The antibody Fv studied here covers a largely helical surface of a bacterial ArsR family transcriptional regulator, together with adjoining loops and a patch of strand. Charged, polar and aromatic side chains mingle across this surface.

Target sequence: MAKLDEVLICKALGDPNRMEIVKMLSDQEKCGCKLLEKFDITQPTLSHHMKILVDSGLVNDRKEGKWHYYSINTDIMKEFCGFIKTLCNETTGKCCKGKV

Starting antibody: VH: EVQLVESGGGLVQPGGSLRLSCAASGFTFSDYIMNWVRQAPGKGLEWVGEILPTRDGGTTHYAESVKGRFTISRDDSKNSLYLQMNSLKTEDTAVYYCARSATLLSSSSDEEERGAPWGQGTTVTVSS VL: DIVMTQTPLSLSVTPGQPASISCKSSQSSVHIDFSKLINWVLQKPGQSPQRLIYEASKRVSGVPDRFSGSGSGTDFTLKISRVEAEDVGVYYCMQRFLERTFGQGTKLEIK

Predicted complex (target, then binder):
Amino acid sequence: MAKLDEVLICKALGDPNRMEIVKMLSDQEKCGCKLLEKFDITQPTLSHHMKILVDSGLVNDRKEGKWHYYSINTDIMKEFCGFIKTLCNETTGKCCKGKV
Amino acid sequence: EVQLVESGGGLVQPGGSLRLSCAASGFTFSDYIMNWVRQAPGKGLEWVGEILPTRDGGTTHYAESVKGRFTISRDDSKNSLYLQMNSLKTEDTAVYYCARSATLLSSSSDEEERGAPWGQGTTVTVSS
Amino acid sequence: DIVMTQTPLSLSVTPGQPASISCKSSQSSVHIDFSKLINWVLQKPGQSPQRLIYEASKRVSGVPDRFSGSGSGTDFTLKISRVEAEDVGVYYCMQRFLERTFGQGTKLEIK
Repeated sequence: MAKLDEVLICKALGDPNRMEIVKMLSDQEKCGCKLLEKFDITQPTLSHHMKILVDSGLVNDRKEGKWHYYSINTDIMKEFCGFIKTLCNETTGKCCKGKV
Repeated sequence: EVQLVESGGGLVQPGGSLRLSCAASGFTFSDYIMNWVRQAPGKGLEWVGEILPTRDGGTTHYAESVKGRFTISRDDSKNSLYLQMNSLKTEDTAVYYCARSATLLSSSSDEEERGAPWGQGTTVTVSS
Repeated sequence: DIVMTQTPLSLSVTPGQPASISCKSSQSSVHIDFSKLINWVLQKPGQSPQRLIYEASKRVSGVPDRFSGSGSGTDFTLKISRVEAEDVGVYYCMQRFLERTFGQGTKLEIK
């Protein structure tokens, strides 16, 4: 949970729907109900995707009553960003050279 | 360009089994949730079930009317979707369509222009 | 299980006249805007079904603006402001909350 699992995170992000879900969560916590509104999927399918994201450690699941609220785990995201930088931090001019 | 072609329909007796296939082309099949939808003669559309991408364990969900009798599977190496139908009943008589779920627009603007594509259907008749 | 009930089941319309199709859901949600889960699908004669409307009111690209969808709660409506000959077919509402379920269909014919 507090430990970074880079492979599991990469597998979790390796789906078009889950990548877009993470983008939607990037600026604020969102209710699963709001996520369901945006995708051409059913609630069981959304729950499946959210379980994968939560199990990877990248997304937090906060249950309030019957409702699930999801947010990015900022500590894990920062560690994952740091990991990506180690893959790409060569000064030979091949990556991380331009602006974001 | 996106094509879904169903096959394997035919005549079968009640209690029998049949396996339908859907050949997909024109898109990255392994990325998409796939569906089966059926239409009984002179009746409306009925969702049969769905299967998620194999990378996520190939999870399936079914309509109550077919749970325990029908099994959806996929073979991403062959770009193929399957429906195994067991313990068939006369009320399973229908045209069976495969259909691709749409995704959110983030990856391609073309999703909305093409809609959620359906195949042409294959006919299953369950009769003594 | 959510049941989608369409009325009428059949419409016969003179070209150029409006048409209206109602779809009622047996359930809704106070926390989910159920209209976001509503699609309208058209099956033209001899063709496979095609989506017209998603999120109750948004037209799929290429769908003429004479088609409009509306509704909230459990009540949804598809309207065609001026029916044309090419609009003939069967119209289905569909919801995707727990599973996907279709209404019974409304057959639109030209007088």

H: and L: mark heavy- and light-chain residues, numbered sequentially along each chain; target residues have no prefix. All structures and outcomes here are computed, so they are plausible predictions that no experiment has checked. Each mutant is built from and compared with the baseline, the best design so far.

## Three charged positions

What happens with H:D31N in CDR-H1, H:R114E in CDR-H3 and L:R100Y in CDR-L3? The mutant is predicted to bind more weakly and is dropped. In the baseline, H:D31 rests against P16, H:R114 has no stable contact, and L:R100 forms a salt bridge and hydrogen bond with D40. Losing that charge pair is a plausible cause, but the mutant cannot be placed reliably.

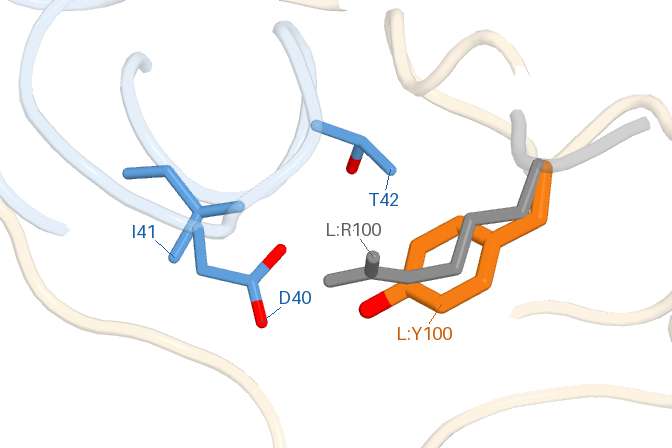
L:R100Y overlaid on the baseline pose, with the old side chain gray, the new one orange, and target residues D40, I41 and T42 blue. In every panel, a dashed line is a polar contact in that particular model; a bond that most other predictions lack is treated as absent in the text.

## CDR-H2 and CDR-L3

How do H:E50L, H:R55D and L:R96Q fare together? The modelled interaction gets weaker, so the baseline stays. H:E50 hydrogen-bonds to T42 and T45, H:R55 pairs with D15, and L:R96 hydrogen-bonds to the backbone of L36, E37, F39 and I41. The mutant's pose is uncertain, and disrupting any of these could matter.

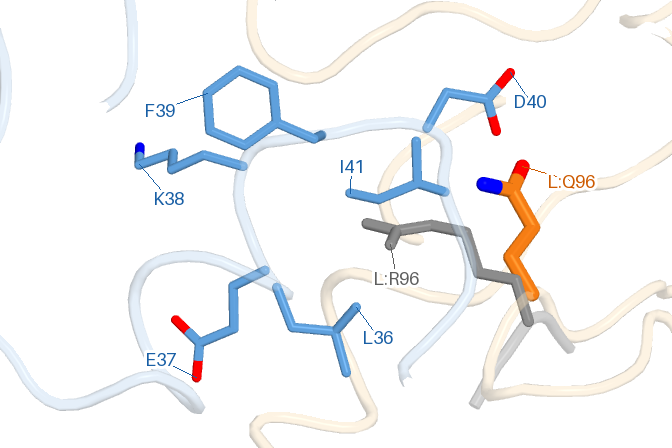
L:R96Q overlaid on the baseline pose beside L36 through I41.

## One methyl group

Does H:S101T in CDR-H3 make a difference? It is predicted to bind more tightly and becomes the baseline. Both side chains only graze D40, but H:D56 gains a hydrogen bond to H48 and H:T103 meets N17. The branched threonine may act indirectly by shaping the loop.

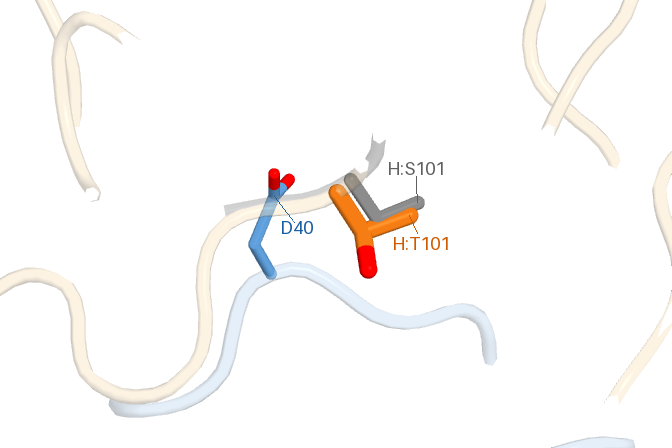
H:S101T beside D40.

## Two tyrosines and an arginine

What about H:D56Y, H:A102Y and L:S29R, in CDR-H2, CDR-H3 and CDR-L1? The modelled interaction gets much weaker, and the mutant is discarded. H:D56 normally pairs with R18 and lies against H48 and I52, H:A102 sits against D40, and L:S29 skims W67. The rings may crowd their sites, though no dependable pose confirms this.

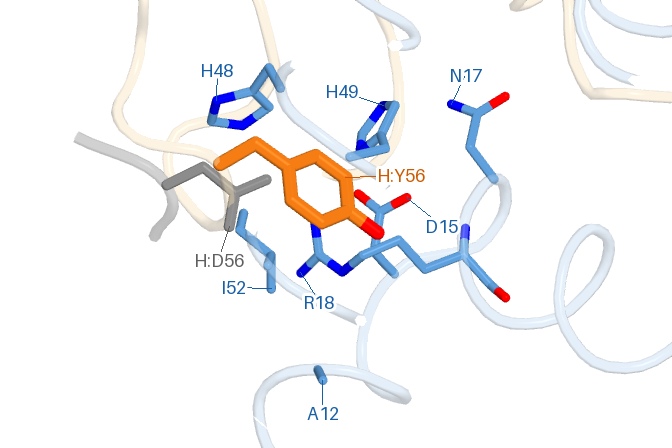
H:D56Y overlaid on the baseline pose near D15, R18, H48 and I52.

## Hydrophobic substitutions

What follows from H:D31F, H:L104F and L:I32L? This mutant is predicted to bind more tightly, and all three carry forward. H:F31 still contacts P16, and L:L32 still contacts C33. In CDR-H3, H:F104 adds E20 and M24 to its contacts with K38 and F39. Broader packing may outweigh the loss of the H:R55 salt bridge to D15 and the H:D56 hydrogen bond to H48.

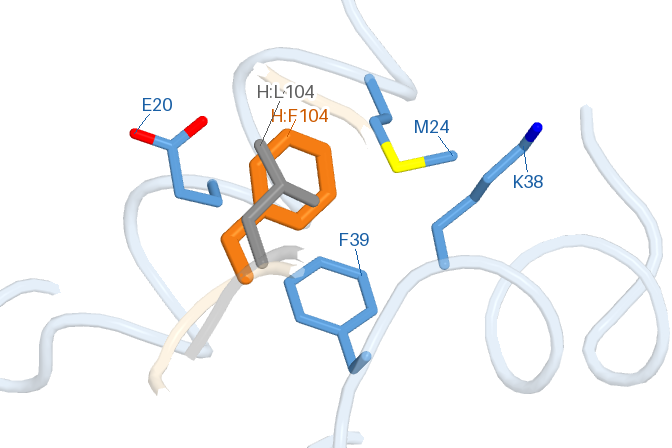
H:L104F among E20, M24, K38 and F39.

## Both CDR3 loops

How does the design respond to H:T103K, L:R96I and L:R100Y? The modelled interaction weakens, so none is kept. H:K103 loses threonine's contact with P16. L:I96 and L:Y100 both lie against T42, but the arginines' hydrogen bonds to the target backbone and the D40 salt bridge disappear. Packing seems a poor substitute for those polar bonds.

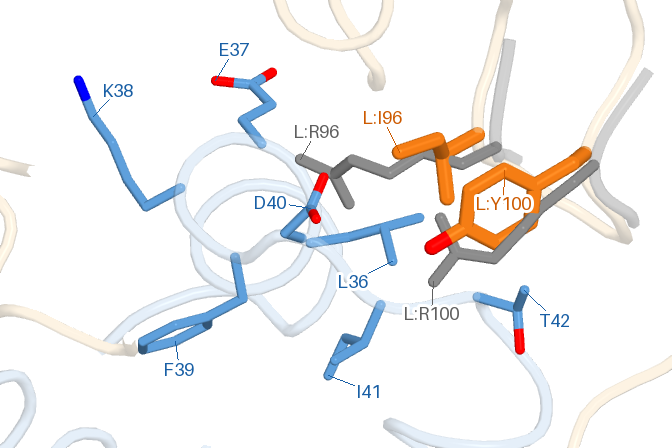
L:R96I and L:R100Y beside L36 through T42.

## Heavy-chain charge

What do H:D56S and H:L105R do? The modelled interaction gets stronger, making this the baseline. H:S56 gives up the R18 salt bridge but hydrogen-bonds to D15, R18 and, through its backbone, H48; H:T59 also bonds to H48. H:R105 trades contacts with K38, F39 and D40 for P16. Removing an acid near D15 may relieve repulsion, although neither mutation is tested alone.

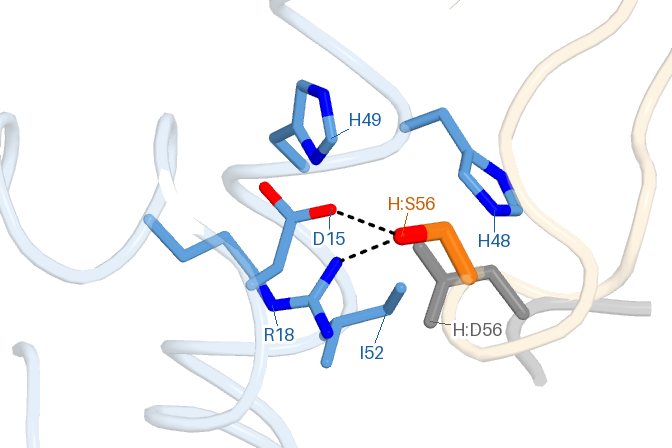
H:D56S near D15, R18 and H48.

## Two aspartates

Where do H:P53D in CDR-H2 and L:E55D in CDR-L2 lead? The mutant is predicted to bind much more weakly and is set aside. Proline only brushed D15, whereas H:D53 brings a like charge close, and H:E50 loses its bond to T42. L:D55, like the glutamate, hardly meets E37. Repulsion and the loss of proline's rigidity are likely contributors.

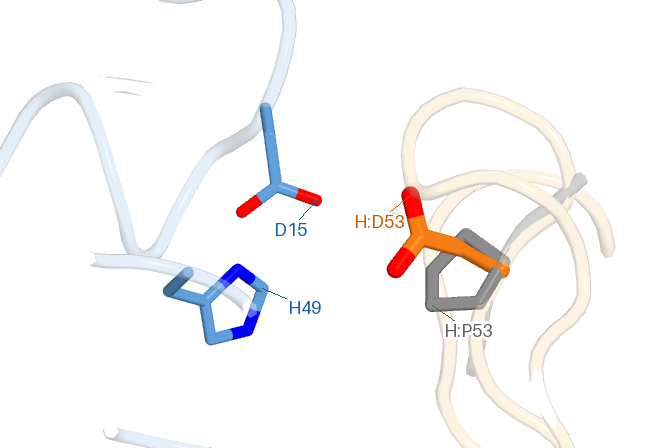
H:P53D near D15 and H49.

## An amide in CDR-L1

What does L:H31N do alone? Predicted binding is about the same, and the baseline stands. Asparagine rests against W67 as histidine does, suggesting that this contact needs no ring.

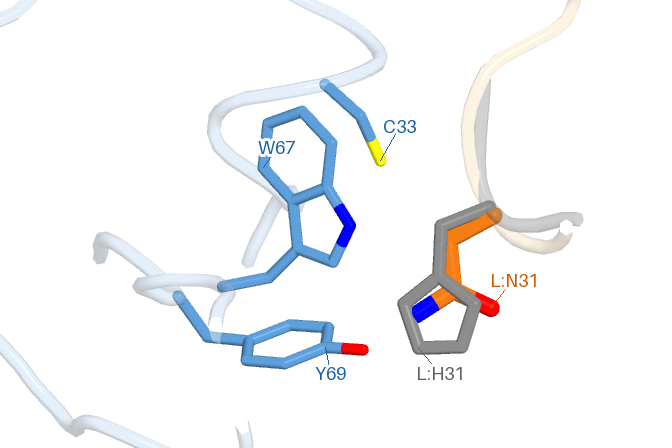
L:H31N near C33, W67 and Y69.

## Redistributing rings

How about H:S56W, H:F104L and L:H31W? The modelled interaction becomes far weaker, and all three are rejected. No reliable pose emerges, but tryptophan could disrupt the serine's bonds to D15 and R18. The other mutations alter side chains lying against F39 and W67, so the cause may be shared.

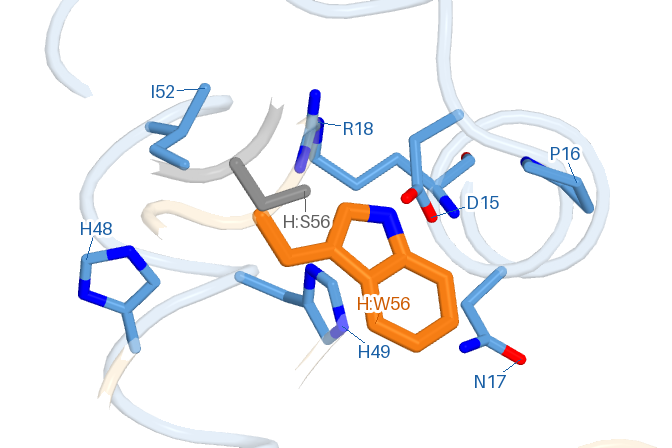
H:S56W overlaid on the baseline pose near D15, R18 and H48.

## Revisiting CDR-H3

What if H:T101S and H:F104L restore the starting residues? The mutant is predicted to bind more weakly, so threonine and phenylalanine stay. H:S101 still grazes D40, while H:L104 keeps K38 and F39 and exchanges D40 for E20. These small contact changes do not clearly explain the result.

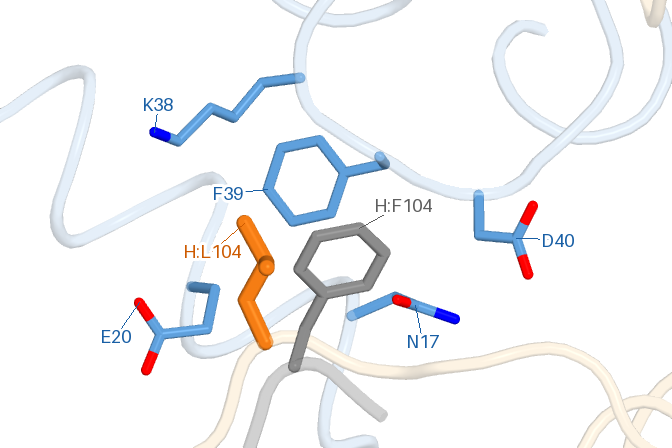
H:F104L near E20, K38, F39 and D40.

## Size and charge

What comes of H:R55L, H:A102Y and, in CDR-L1, L:K36D? The modelled interaction gets much weaker, leaving the baseline unchanged. H:L55 has only marginal contact, like the baseline's arginine, and H:Y102 preserves alanine's contacts with D40. L:D36, however, puts an acid against E37 where lysine lay, and L:D33 loses its backbone bond to E37. Repulsion there is a reasonable suspect.

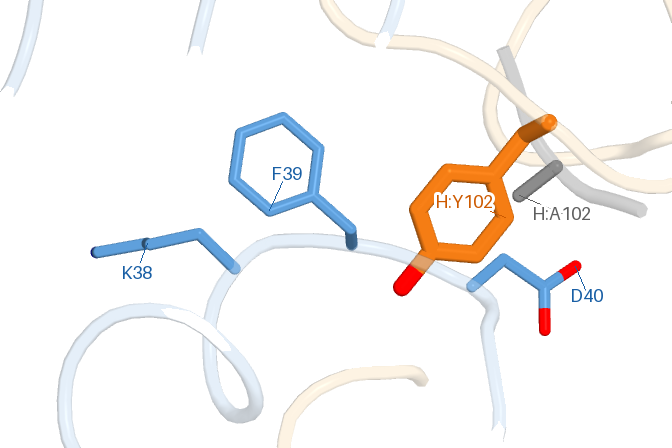
H:A102Y beside K38, F39 and D40.

## Light-chain acids

Do L:H31E, L:D33N and L:L98E shift the balance? The modelled interaction is essentially unchanged, and they are not adopted. L:E31 still meets W67, and L:N33 keeps the bond to E37, which uses the antibody's backbone. In CDR-L3, L:E98 largely loses leucine's contact with Q43, while L:L32 gains one with E37.

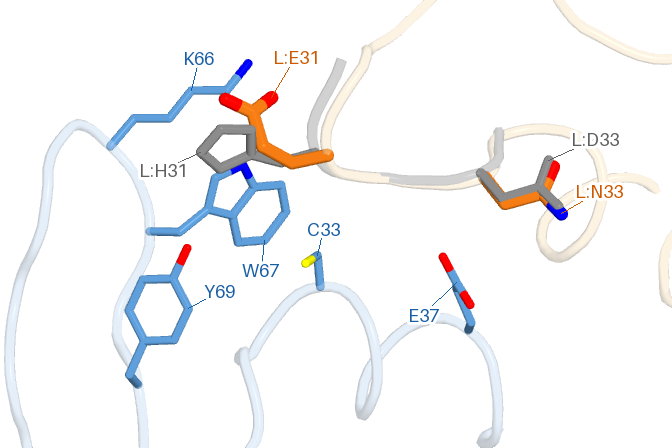
L:H31E and L:D33N near C33, E37, K66 and W67.

## Polar side chains

What is the effect of H:F104N, H:S108K and L:F97Q? The mutant is predicted to bind far more weakly and is dropped. In the baseline, H:F104 covers K38, F39 and D40, L:F97 lies against L36 and Q43, and H:S108 has no lasting contact. Losing both aromatic surfaces probably costs packing, though the new pose is unresolved.

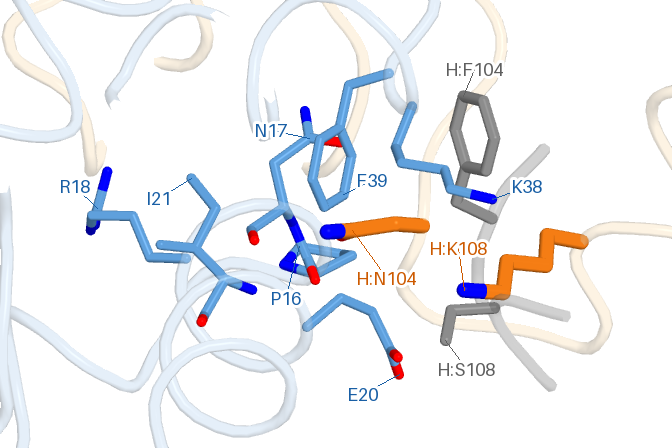
H:F104N and H:S108K overlaid on the baseline pose near E20, K38 and F39.

## Across three loops

How do H:L52Q, H:A102W and L:D33R combine? The modelled interaction gets far weaker, so the baseline holds. H:Q52 replaces packing against T45 and H48 with a hydrogen bond to T45. H:W102 adds contacts around D40, and L:R33 leaves E37 for C33 and W67. Meanwhile H:E50, H:T59 and H:H61 lose contacts with T42, H48 and T45, respectively, suggesting that the heavy chain sits less snugly.

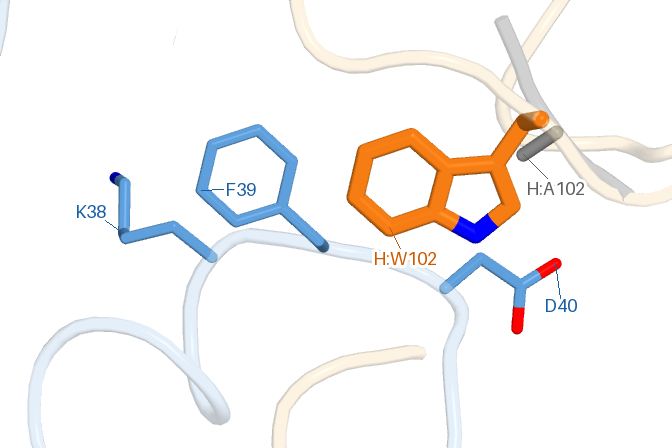
H:A102W beside K38, F39 and D40.

## Small polar substitutions

What happens with H:G58S in CDR-H2 plus L:S29D and L:H31N in CDR-L1? The mutant is predicted to bind more tightly, and all three are kept. Where serine only skimmed W67, L:D29 hydrogen-bonds to it and forms a salt bridge with K66. This is the likeliest source of the gain, since L:H31N retains W67 and was neutral alone, and H:S58, like glycine, makes no stable contact. Indirect effects remain possible.

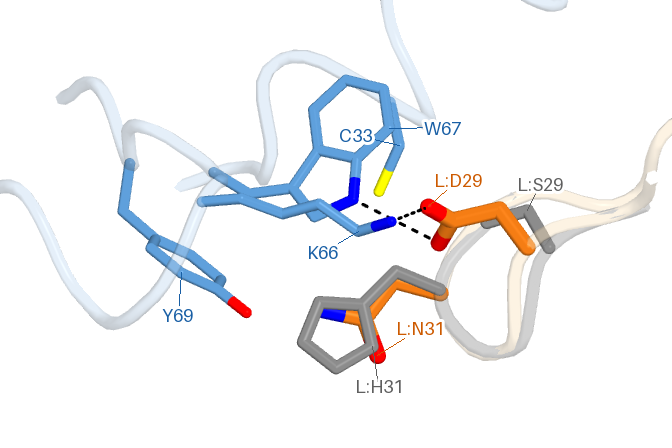
L:H31N and L:S29D near C33, K66, W67 and Y69.

## What this target wants

That mutant is the best design overall, carrying H:D31F, H:D56S, H:G58S, H:S101T, H:L104F, H:L105R, L:S29D, L:H31N and L:I32L. It is predicted to bind much more tightly than the start, with moderate confidence in the modelled interface.

Final antibody: VH: EVQLVESGGGLVQPGGSLRLSCAASGFTFSFYIMNWVRQAPGKGLEWVGEILPTRSGSTTHYAESVKGRFTISRDDSKNSLYLQMNSLKTEDTAVYYCARTATFRSSSSDEEERGAPWGQGTTVTVSS VL: DIVMTQTPLSLSVTPGQPASISCKSSQSDVNLDFSKLINWVLQKPGQSPQRLIYEASKRVSGVPDRFSGSGSGTDFTLKISRVEAEDVGVYYCMQRFLERTFGQGTKLEIK

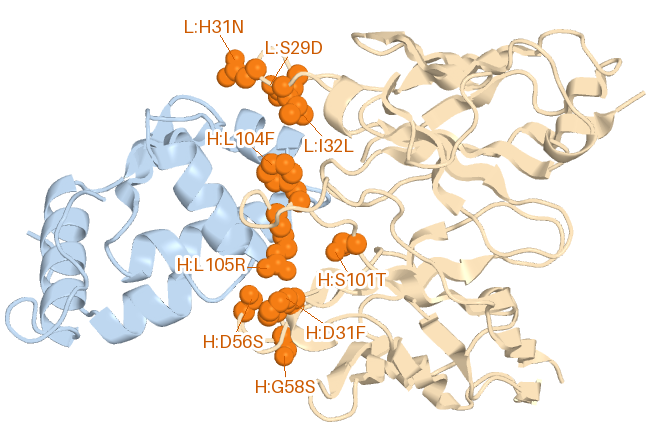
The final complex, with the target pale blue, the antibody pale orange, and side chains that differ from the start as orange spheres.

The predictions favor arginines around D40 and its neighboring backbone, supplied by L:R96, L:R100 and framework residue L:R51. They favor aromatic packing on either side, with H:F104 against K38 and F39 and L:F97 against L36 and Q43, while H:E50 and H:L52 provide hydrogen bonding and packing at T45. They also favor H:T101, a small hydrogen-bonding residue such as H:S56 by D15 and R18, and an acid such as L:D29 facing K66. The site of L:N31 tolerates several polar side chains.

The predictions argue against placing new acids next to D15 or E37, removing the CDR-L3 arginines, and replacing H:S56 or H:A102 with large rings. Most of these lessons come from combined mutations, so the overall pattern is firmer than the role of any single residue.